We start with an 81-residue minibinder set against a 2Fe-2S iron-sulfur cluster-binding protein from Novosphingobium.

Here is the target: MTKVTFQLHDGTTRTIEAGPDTNLMRVAVENDVPGINGECNGCTTCATCKVQVAESWYARLPEADEIEDSLLEDTAPRTRLSCQIAITPDLDGLTVAVPISQYA

And here is the starting design: SMRWRMLARIILEQMMLLDYAVKKHPGSKPYRRLSYRITRLFNQLMIAAGVEDEAEFKLRLNYIDRHLRKVIIDYIAVQNQ

Structure prediction before any mutation:
């Protein structure tokens, strides 16, 4: 089990234990974390799962591929698409900030 | 409101024209990156079209319009290289 922490816009945090064979977006949506929509189920291009990765974690994640990187154009520093972050044991303690809205 | 529906149609027309122009350069990485961004905005527009709440609809359209403007600016920059 891997513990992941979502820092919500209102300043509260939510730590969730996740099993394997899922991604960070799935964890957020299944646990009703506000601010992550995941609206393009099966579509790779909607970018409604943006999170800002904690500075201590950002460089440790696999690099974004060409599609994700182009969709992150004009986003805040350390932004990743949470659907592209697979849950693995080496991510235990991963911390991300969630925006108030994917459309703000 | 009628004004917001008109904006959505203008956005869609601009997206389609831009998409057509960008796809003339299939082997070009800068144009390919623009294409991914346009596709994202199109998907967001299609989802917004189904939103019933007027305030949420307006919020989504404003977001899409702002980002389409950025893509257009970047498109012009790519053309000048």
């Amino acid at each position: 089990m891997t513990k992941v922490t979502f820092q919500l816009h209102d300043g509260t945090t939510r730590t969730i234990e996740a099993g394997p064979d899922t991604n960070l977006m799935r964890v957020a949506v299944e646990n009703d974390v506000p601010g992550i929509n995941g609206e393009c189920n099966g579509c790779t291009t909607c970018a409604t799962c943006k999170v800002q990765v904690a500075e201590s974690w950002y460089a440790r994640l696999p690099e974004a591929d060409e599609i994700e990187d182009s969709l992150l154009e004009d986003t805040a520093p350390r932004t990743r698409l949470s659907c592209q972050i697979a849950i693995t044991p080496d991510l235990d303690g991963l911390t991300v900030a969630v925006p108030i809205s994917q459309y703000a | 409101s009628m004004r917001w529906r008109m904006l959505a149609r203008i956005i869609l027309e601009q997206m389609m024209l831009l998409d057509y122009a960008v796809k003339k350069h299939p082997g070009s990485k800068p144009y390919r990156r623009l294409s991914y961004r346009i596709t994202r905005l199109f998907n967001q527009l299609m989802i917004a079209a189904g939103v019933e709440d007027e305030a949420e609809f307006k919020l989504r359209l404003n977001y899409i319009d702002r980002h389409l403007r950025k893509v257009i600016i970047d498109y012009i920059a790519v053309q000048n290289q």

The binder presents two helices. Helix 2 lies along an acidic stretch of the target, from E66 to D74, and reaches the target loop carrying T45, C46 and A47. Helix 3 meets the target's E39 and its tail, Y103 and A104. All the structures and binding outcomes here are computed, and none has been measured. Each step makes replacements in the baseline, our best binder so far.

## Step 1

The model suggests that R32->K + N43->I + Y63->L leaves affinity far lower than before. In the baseline, binder R32 forms a salt bridge with target E66, binder N43 hydrogen-bonds to target T45, and binder Y63 rests against target Y103. Lysine keeps the charge, but isoleucine gives up the polar group and leucine the ring. The variant cannot be placed reliably, and we cannot single out a cause.

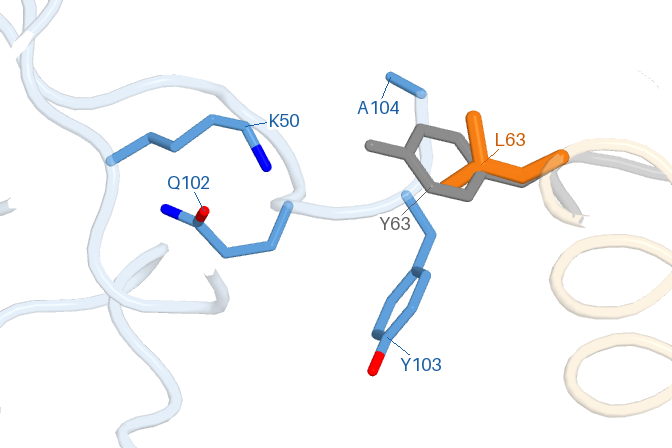
Y63->L overlaid on the baseline pose near target K50 and Y103, with the old side chain gray, the new one orange and target residues blue. The close-ups each come from a single predicted structure, whose polar contacts are dashed; the text counts only contacts that most of the models share.

## Step 2

Think of Y36->Q as a large downgrade to predicted binding. The tyrosine, on helix 2, hydrogen-bonds to target E66 and lies across E66, I67 and S70. With glutamine, no dependable complex emerges. Glutamine can still make hydrogen bonds, so the ring's reach and broad surface are probably what we miss.

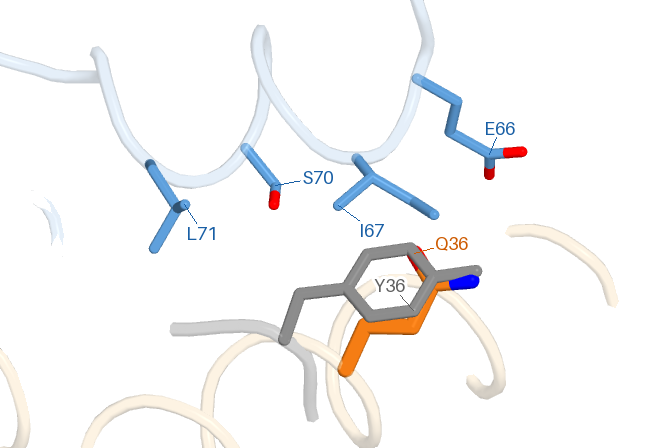
Y36->Q beside target E66, I67, S70 and L71.

## Step 3

In silico, affinity with R37->E + L59->F + R60->Y falls far below the baseline's. We remove two salt bridges, binder R37 to target D74 and binder R60 to target E39, and enlarge a side chain that only grazes target Y103. No clear binding mode remains, plausibly because this acidic surface needs positive partners.

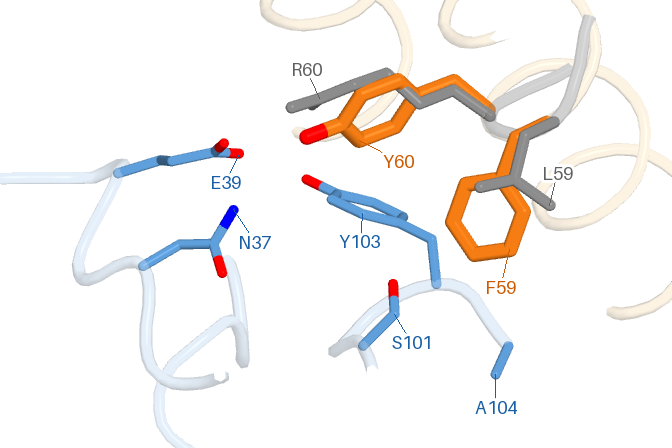
R60->Y and L59->F overlaid on the baseline pose near target E39, S101 and Y103.

## Step 4

Bearing Q44->F + R60->W, the binder is predicted to bind much less strongly. Binder Q44 hydrogen-bonds to the backbone of target C46, while binder R60 engages both E39 and Y103 on the target. The bulky aromatics offer neither the amide nor the charge, and the variant finds no convincing fit. Either replacement could be responsible.

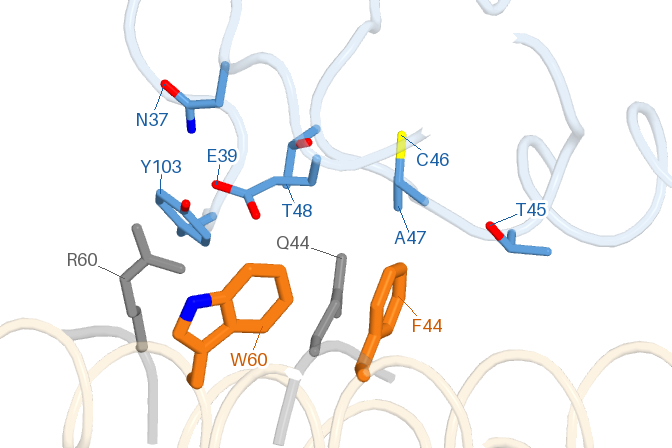
Q44->F and R60->W among target E39, C46 and Y103.

## Step 5

The model suggests that I47->F + L59->F sharply lowers affinity. Binder I47 leans on target E39, and binder L59 sits at the fringe of target Y103. Two larger rings may crowd these spots, though we have no trustworthy arrangement in which to check that.

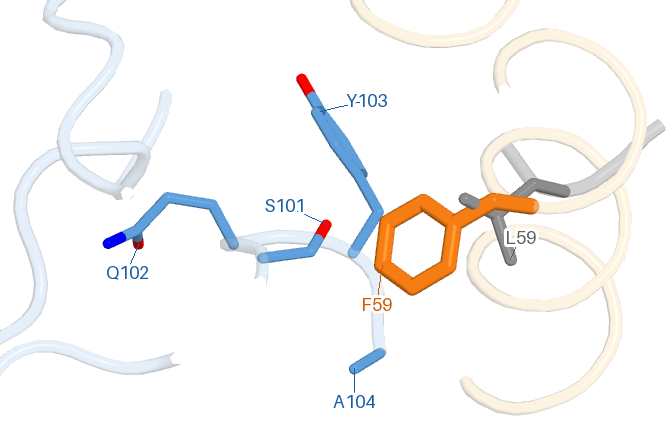
L59->F overlaid on the baseline pose near target S101 through A104.

## Step 6

Think of R33->Y as a major setback for modelled binding. This helix 2 arginine touches target S70 and forms salt bridges with target D69 and E73. Tyrosine is large but neutral, so lost charge pairing may explain why the variant has no settled position.

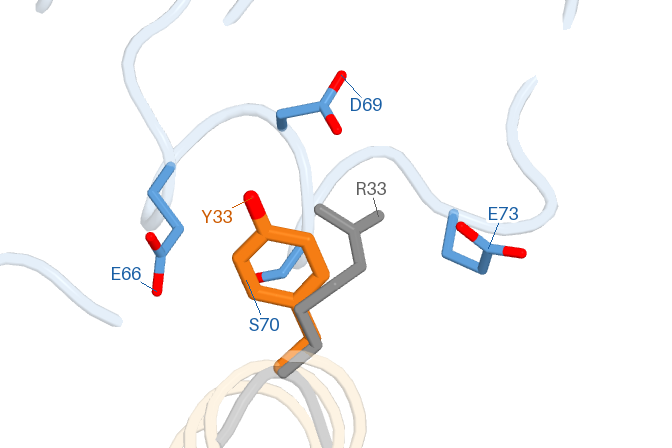
R33->Y overlaid on the baseline pose near target D69, S70 and E73.

## Step 7

In silico, the R33->H variant's affinity declines steeply from the baseline. Its placement is again uncertain. Histidine is shorter than arginine and mostly uncharged at neutral pH, so it probably cannot serve the target's D69 and E73 in the same way.

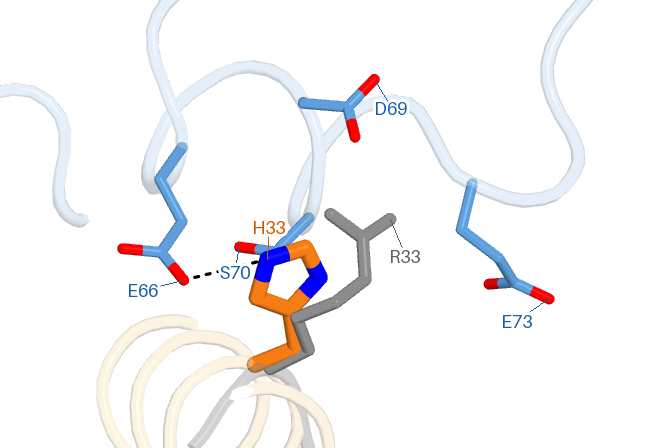
R33->H facing target D69, S70 and E73.

## Step 8

Bearing L59->K + D74->K, the binder is expected to bind more strongly. The binder's D74, on helix 3, sits near two like charges, the target's E73 and D74. Lysine turns that repulsion into a salt bridge with target E73, and binder R37 gains one with E73 too. Binder K59 only brushes target S101 and Y103. The charge reversal is an appealing explanation, but neither replacement is tested alone. We carry both forward as our new baseline.

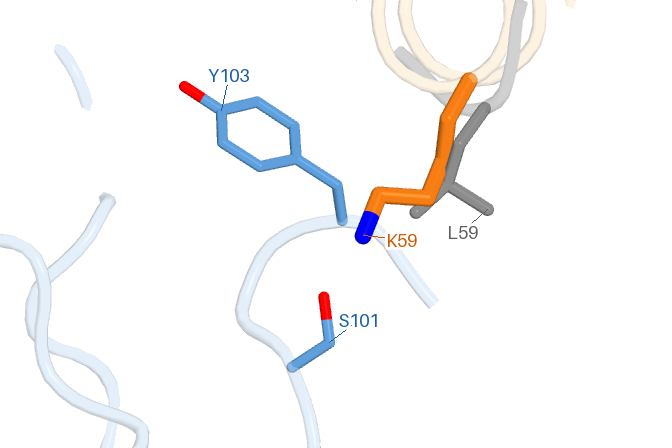
L59->K beside target S101 and Y103.

## Step 9

The model suggests that R33->K + R37->Q leaves affinity about where it was. Binder K33 keeps the salt bridge to target E73 but loses the one to D69. Binder Q37 trades its salt bridges for hydrogen bonds to target E73 and the S70 backbone, while binder K74 picks up target D74. Gains and losses seem to balance, and we keep the baseline.

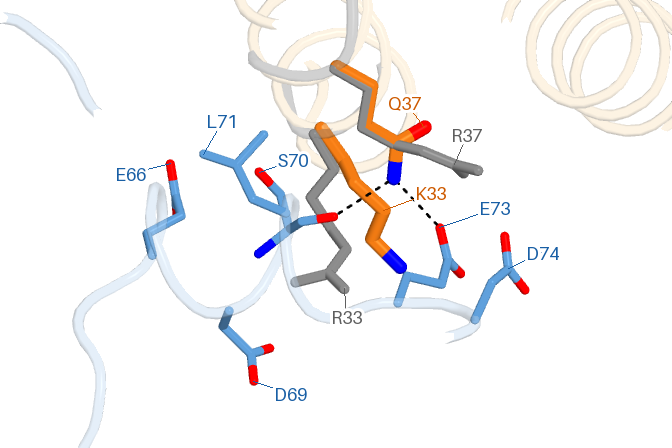
R33->K and R37->Q along target D69, S70, E73 and D74.

## Step 10

Think of R40->F + N43->M + E56->D as a severe downgrade in the prediction. Binder R40 nestles against target T45, C46, A47 and L71, binder N43 hydrogen-bonds to that T45, and binder E56 hardly reaches target Y103. The variant has no reliable pose. A rigid ring may fit the loop poorly, or the lost hydrogen bond may matter.

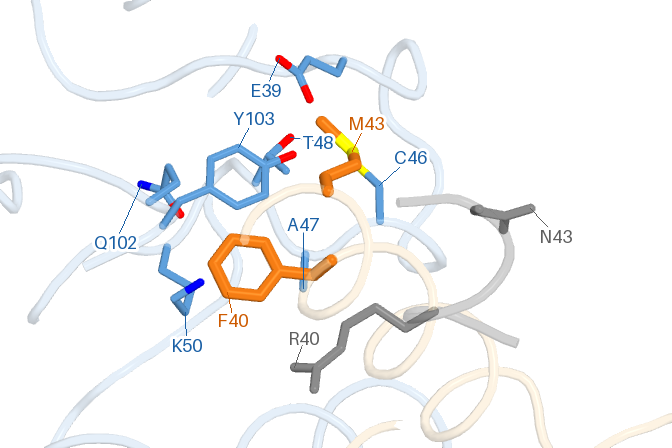
R40->F and N43->M overlaid on the baseline pose near target C46, A47 and K50.

## Step 11

In silico, E52->R drops affinity far below the baseline. Binder E52 sits in a loop with no consistent target contact, yet the variant cannot be positioned with confidence. The contacts do not explain this one.

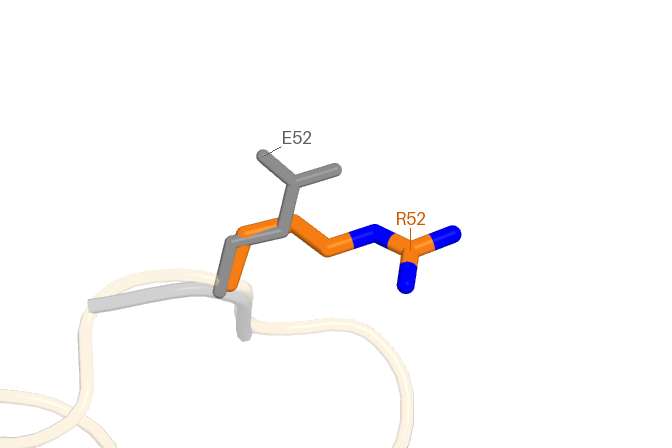
E52->R overlaid on the baseline pose, with no target residue near enough to draw.

## Step 12

With R33->G, the binder is predicted to hold the target far more weakly. Glycine just skims target S70. The salt bridges to target D69 and E73 are gone, as is the hydrogen bond to S70, and glycine may also loosen the helix. Alongside the tyrosine, histidine and lysine results, this points to a need for a long, positive side chain.

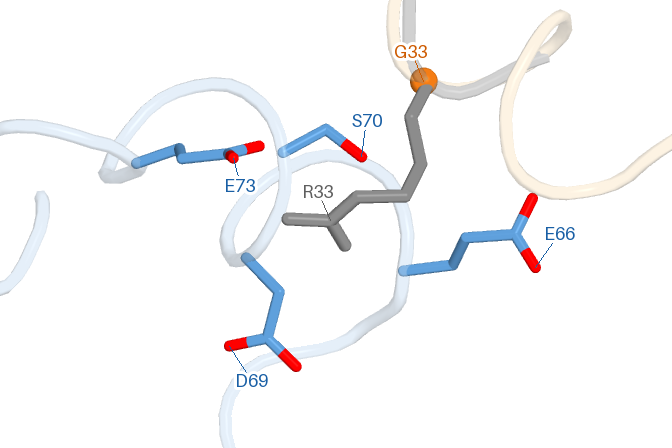
R33->G opposite target D69, S70 and E73.

## Step 13

The model suggests that R60->N leaves affinity much lower. This helix 3 arginine pairs with target E39 while resting on and hydrogen-bonding to target Y103. Asparagine, short and neutral, probably cannot span both partners, and no credible complex forms. This time, changing position 60 alone is enough.

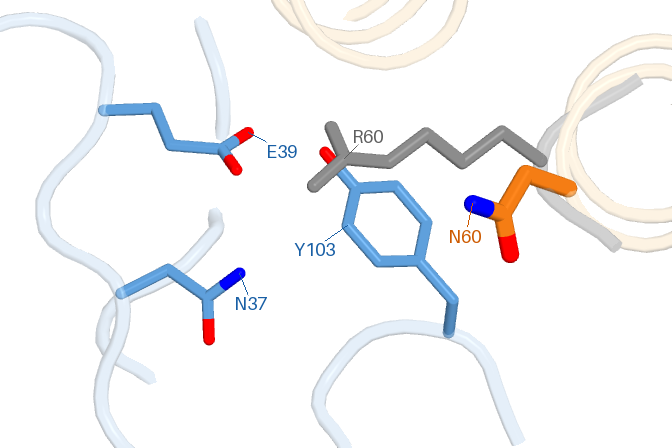
R60->N overlaid on the baseline pose near target N37, E39 and Y103.

## Step 14

Think of K70->E as roughly neutral for predicted binding. In the baseline, binder K70 makes only glancing contact with target D74. Glutamate puts a like charge there, but that aspartate gains a salt bridge from binder R40 and a hydrogen bond from binder H67, which may compensate. We keep the lysine.

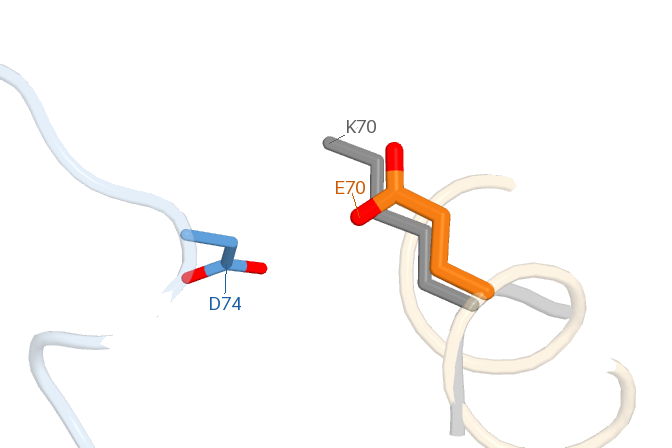
K70->E next to target D74.

## Step 15

In silico, T39->H + N43->Q + K59->F brings a large decline in affinity. Binder T39 and N43 both contact target T45, while binder K59 lies loosely by the target's tail. Larger side chains may crowd T45, but with an unresolved pose and simultaneous replacements, that remains a guess.

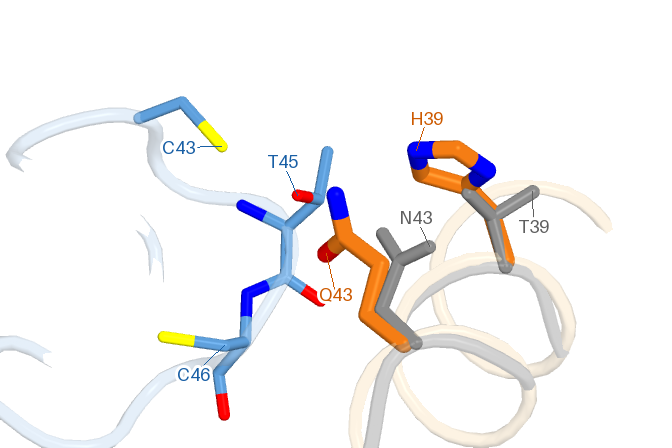
N43->Q and T39->H overlaid on the baseline pose near target C43, T45 and C46.

## Step 16

Bearing K29->F + N43->Q + Q44->S, the binder is expected to bind far less tightly. Binder K29 scarcely meets target E66, but binder N43 and Q44 hydrogen-bond to target T45 and C46, respectively. Their replacements stay polar but change length, which could misalign those bonds. No firm placement emerges to confirm it.

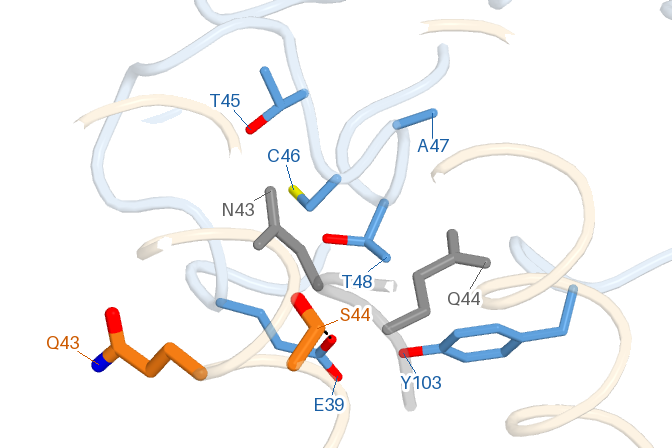
Q44->S and N43->Q beside target T45, C46 and A47.

## Step 17

The model suggests that R60->H + Y63->N greatly reduces affinity. Both original side chains lie against target Y103, and the arginine also pairs with target E39. Shorter replacements probably give up that hold on the tail, and the binding mode becomes uncertain.

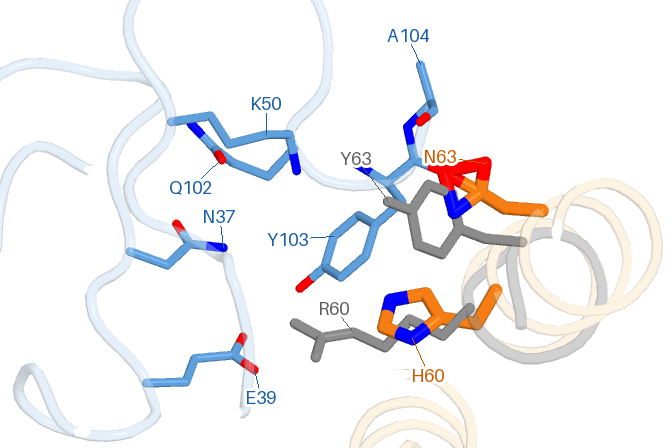
Y63->N and R60->H around target E39, K50 and Y103.

## Step 18

Think of Q44->L as an upgrade to computed binding. On helix 2, we exchange a hydrogen bond to the target's C46 backbone for nonpolar contact with its C46 and Y103. Binder R40 now hydrogen-bonds to the backbone of target C46 and A47, and binder K59 to target S101. Leucine likely suits this spot because it is easier to bury than an amide. It joins the baseline.

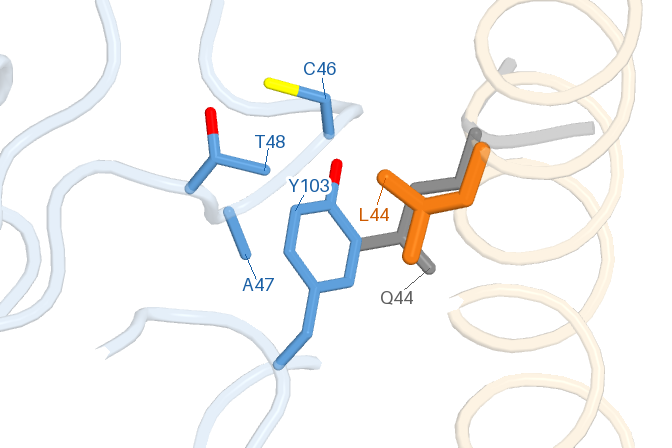
Q44->L near target C46, A47, T48 and Y103.

## Step 19

In silico, affinity with I10->E + S28->N + R40->M improves over the baseline. Binder M40 keeps the contacts with target T45, C46, A47 and L71. It gives up arginine's hydrogen bonds to the target backbone, but also removes a positive charge near target K50, which now hydrogen-bonds to binder Y63. Binder N43 adds a bond to the target's T45 backbone. Binder positions 10, in helix 1, and 28, in a loop, make no lasting target contact, so relief of repulsion is plausible, although methionine is not tested alone. We keep all three.

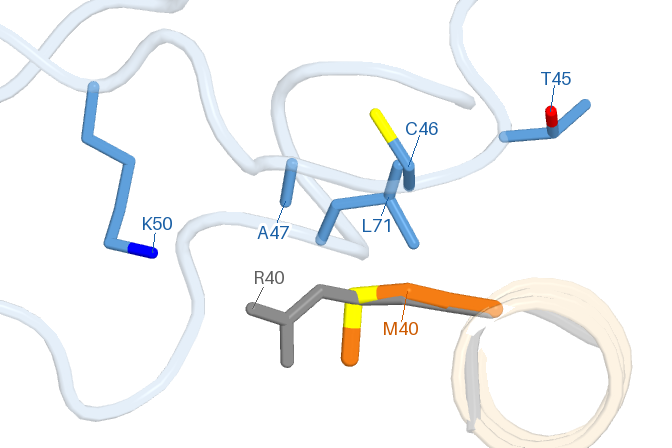
R40->M among target T45, C46, A47, K50 and L71.

## The final design

Our best design carries I10->E + S28->N + R40->M + Q44->L + L59->K + D74->K. It is predicted to bind far better than the start, with a confidently modelled interface.

Here is its sequence: SMRWRMLAREILEQMMLLDYAVKKHPGNKPYRRLSYRITMLFNLLMIAAGVEDEAEFKKRLNYIDRHLRKVIIKYIAVQNQ

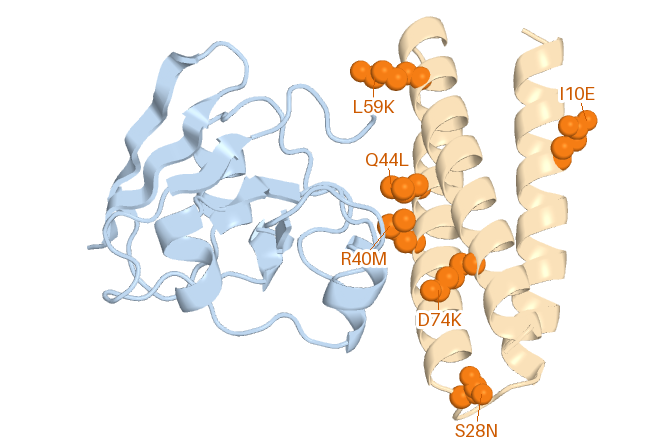
The final complex, with the target pale blue, the binder pale orange and side chains that differ from the start as orange spheres.

So what does this target want? Along its acidic surface, the predictions favor long, positive side chains. The clearest cases are binder R33, facing target D69 and E73, and binder R60, between target E39 and Y103. Binder R32, R37 and K74 add further salt bridges. An aromatic ring is favored at binder position 36, against the target's helix.

Near the target's C46 loop, the preference shifts to nonpolar, nonaromatic side chains, binder M40 and L44, with the short amide of binder N43 bonding to target T45. Binder Y63 links target K50 and Y103. The evidence for M40, N43 and Y63 comes only from combined replacements.

The predictions argue against neutral residues at binder positions 33 and 60, and against losing the ring at 36. More tentatively, they discourage adding bulky aromatics around the target's loop and tail, or placing like charges at binder position 40, beside target K50, and position 74, beside target E73 and D74.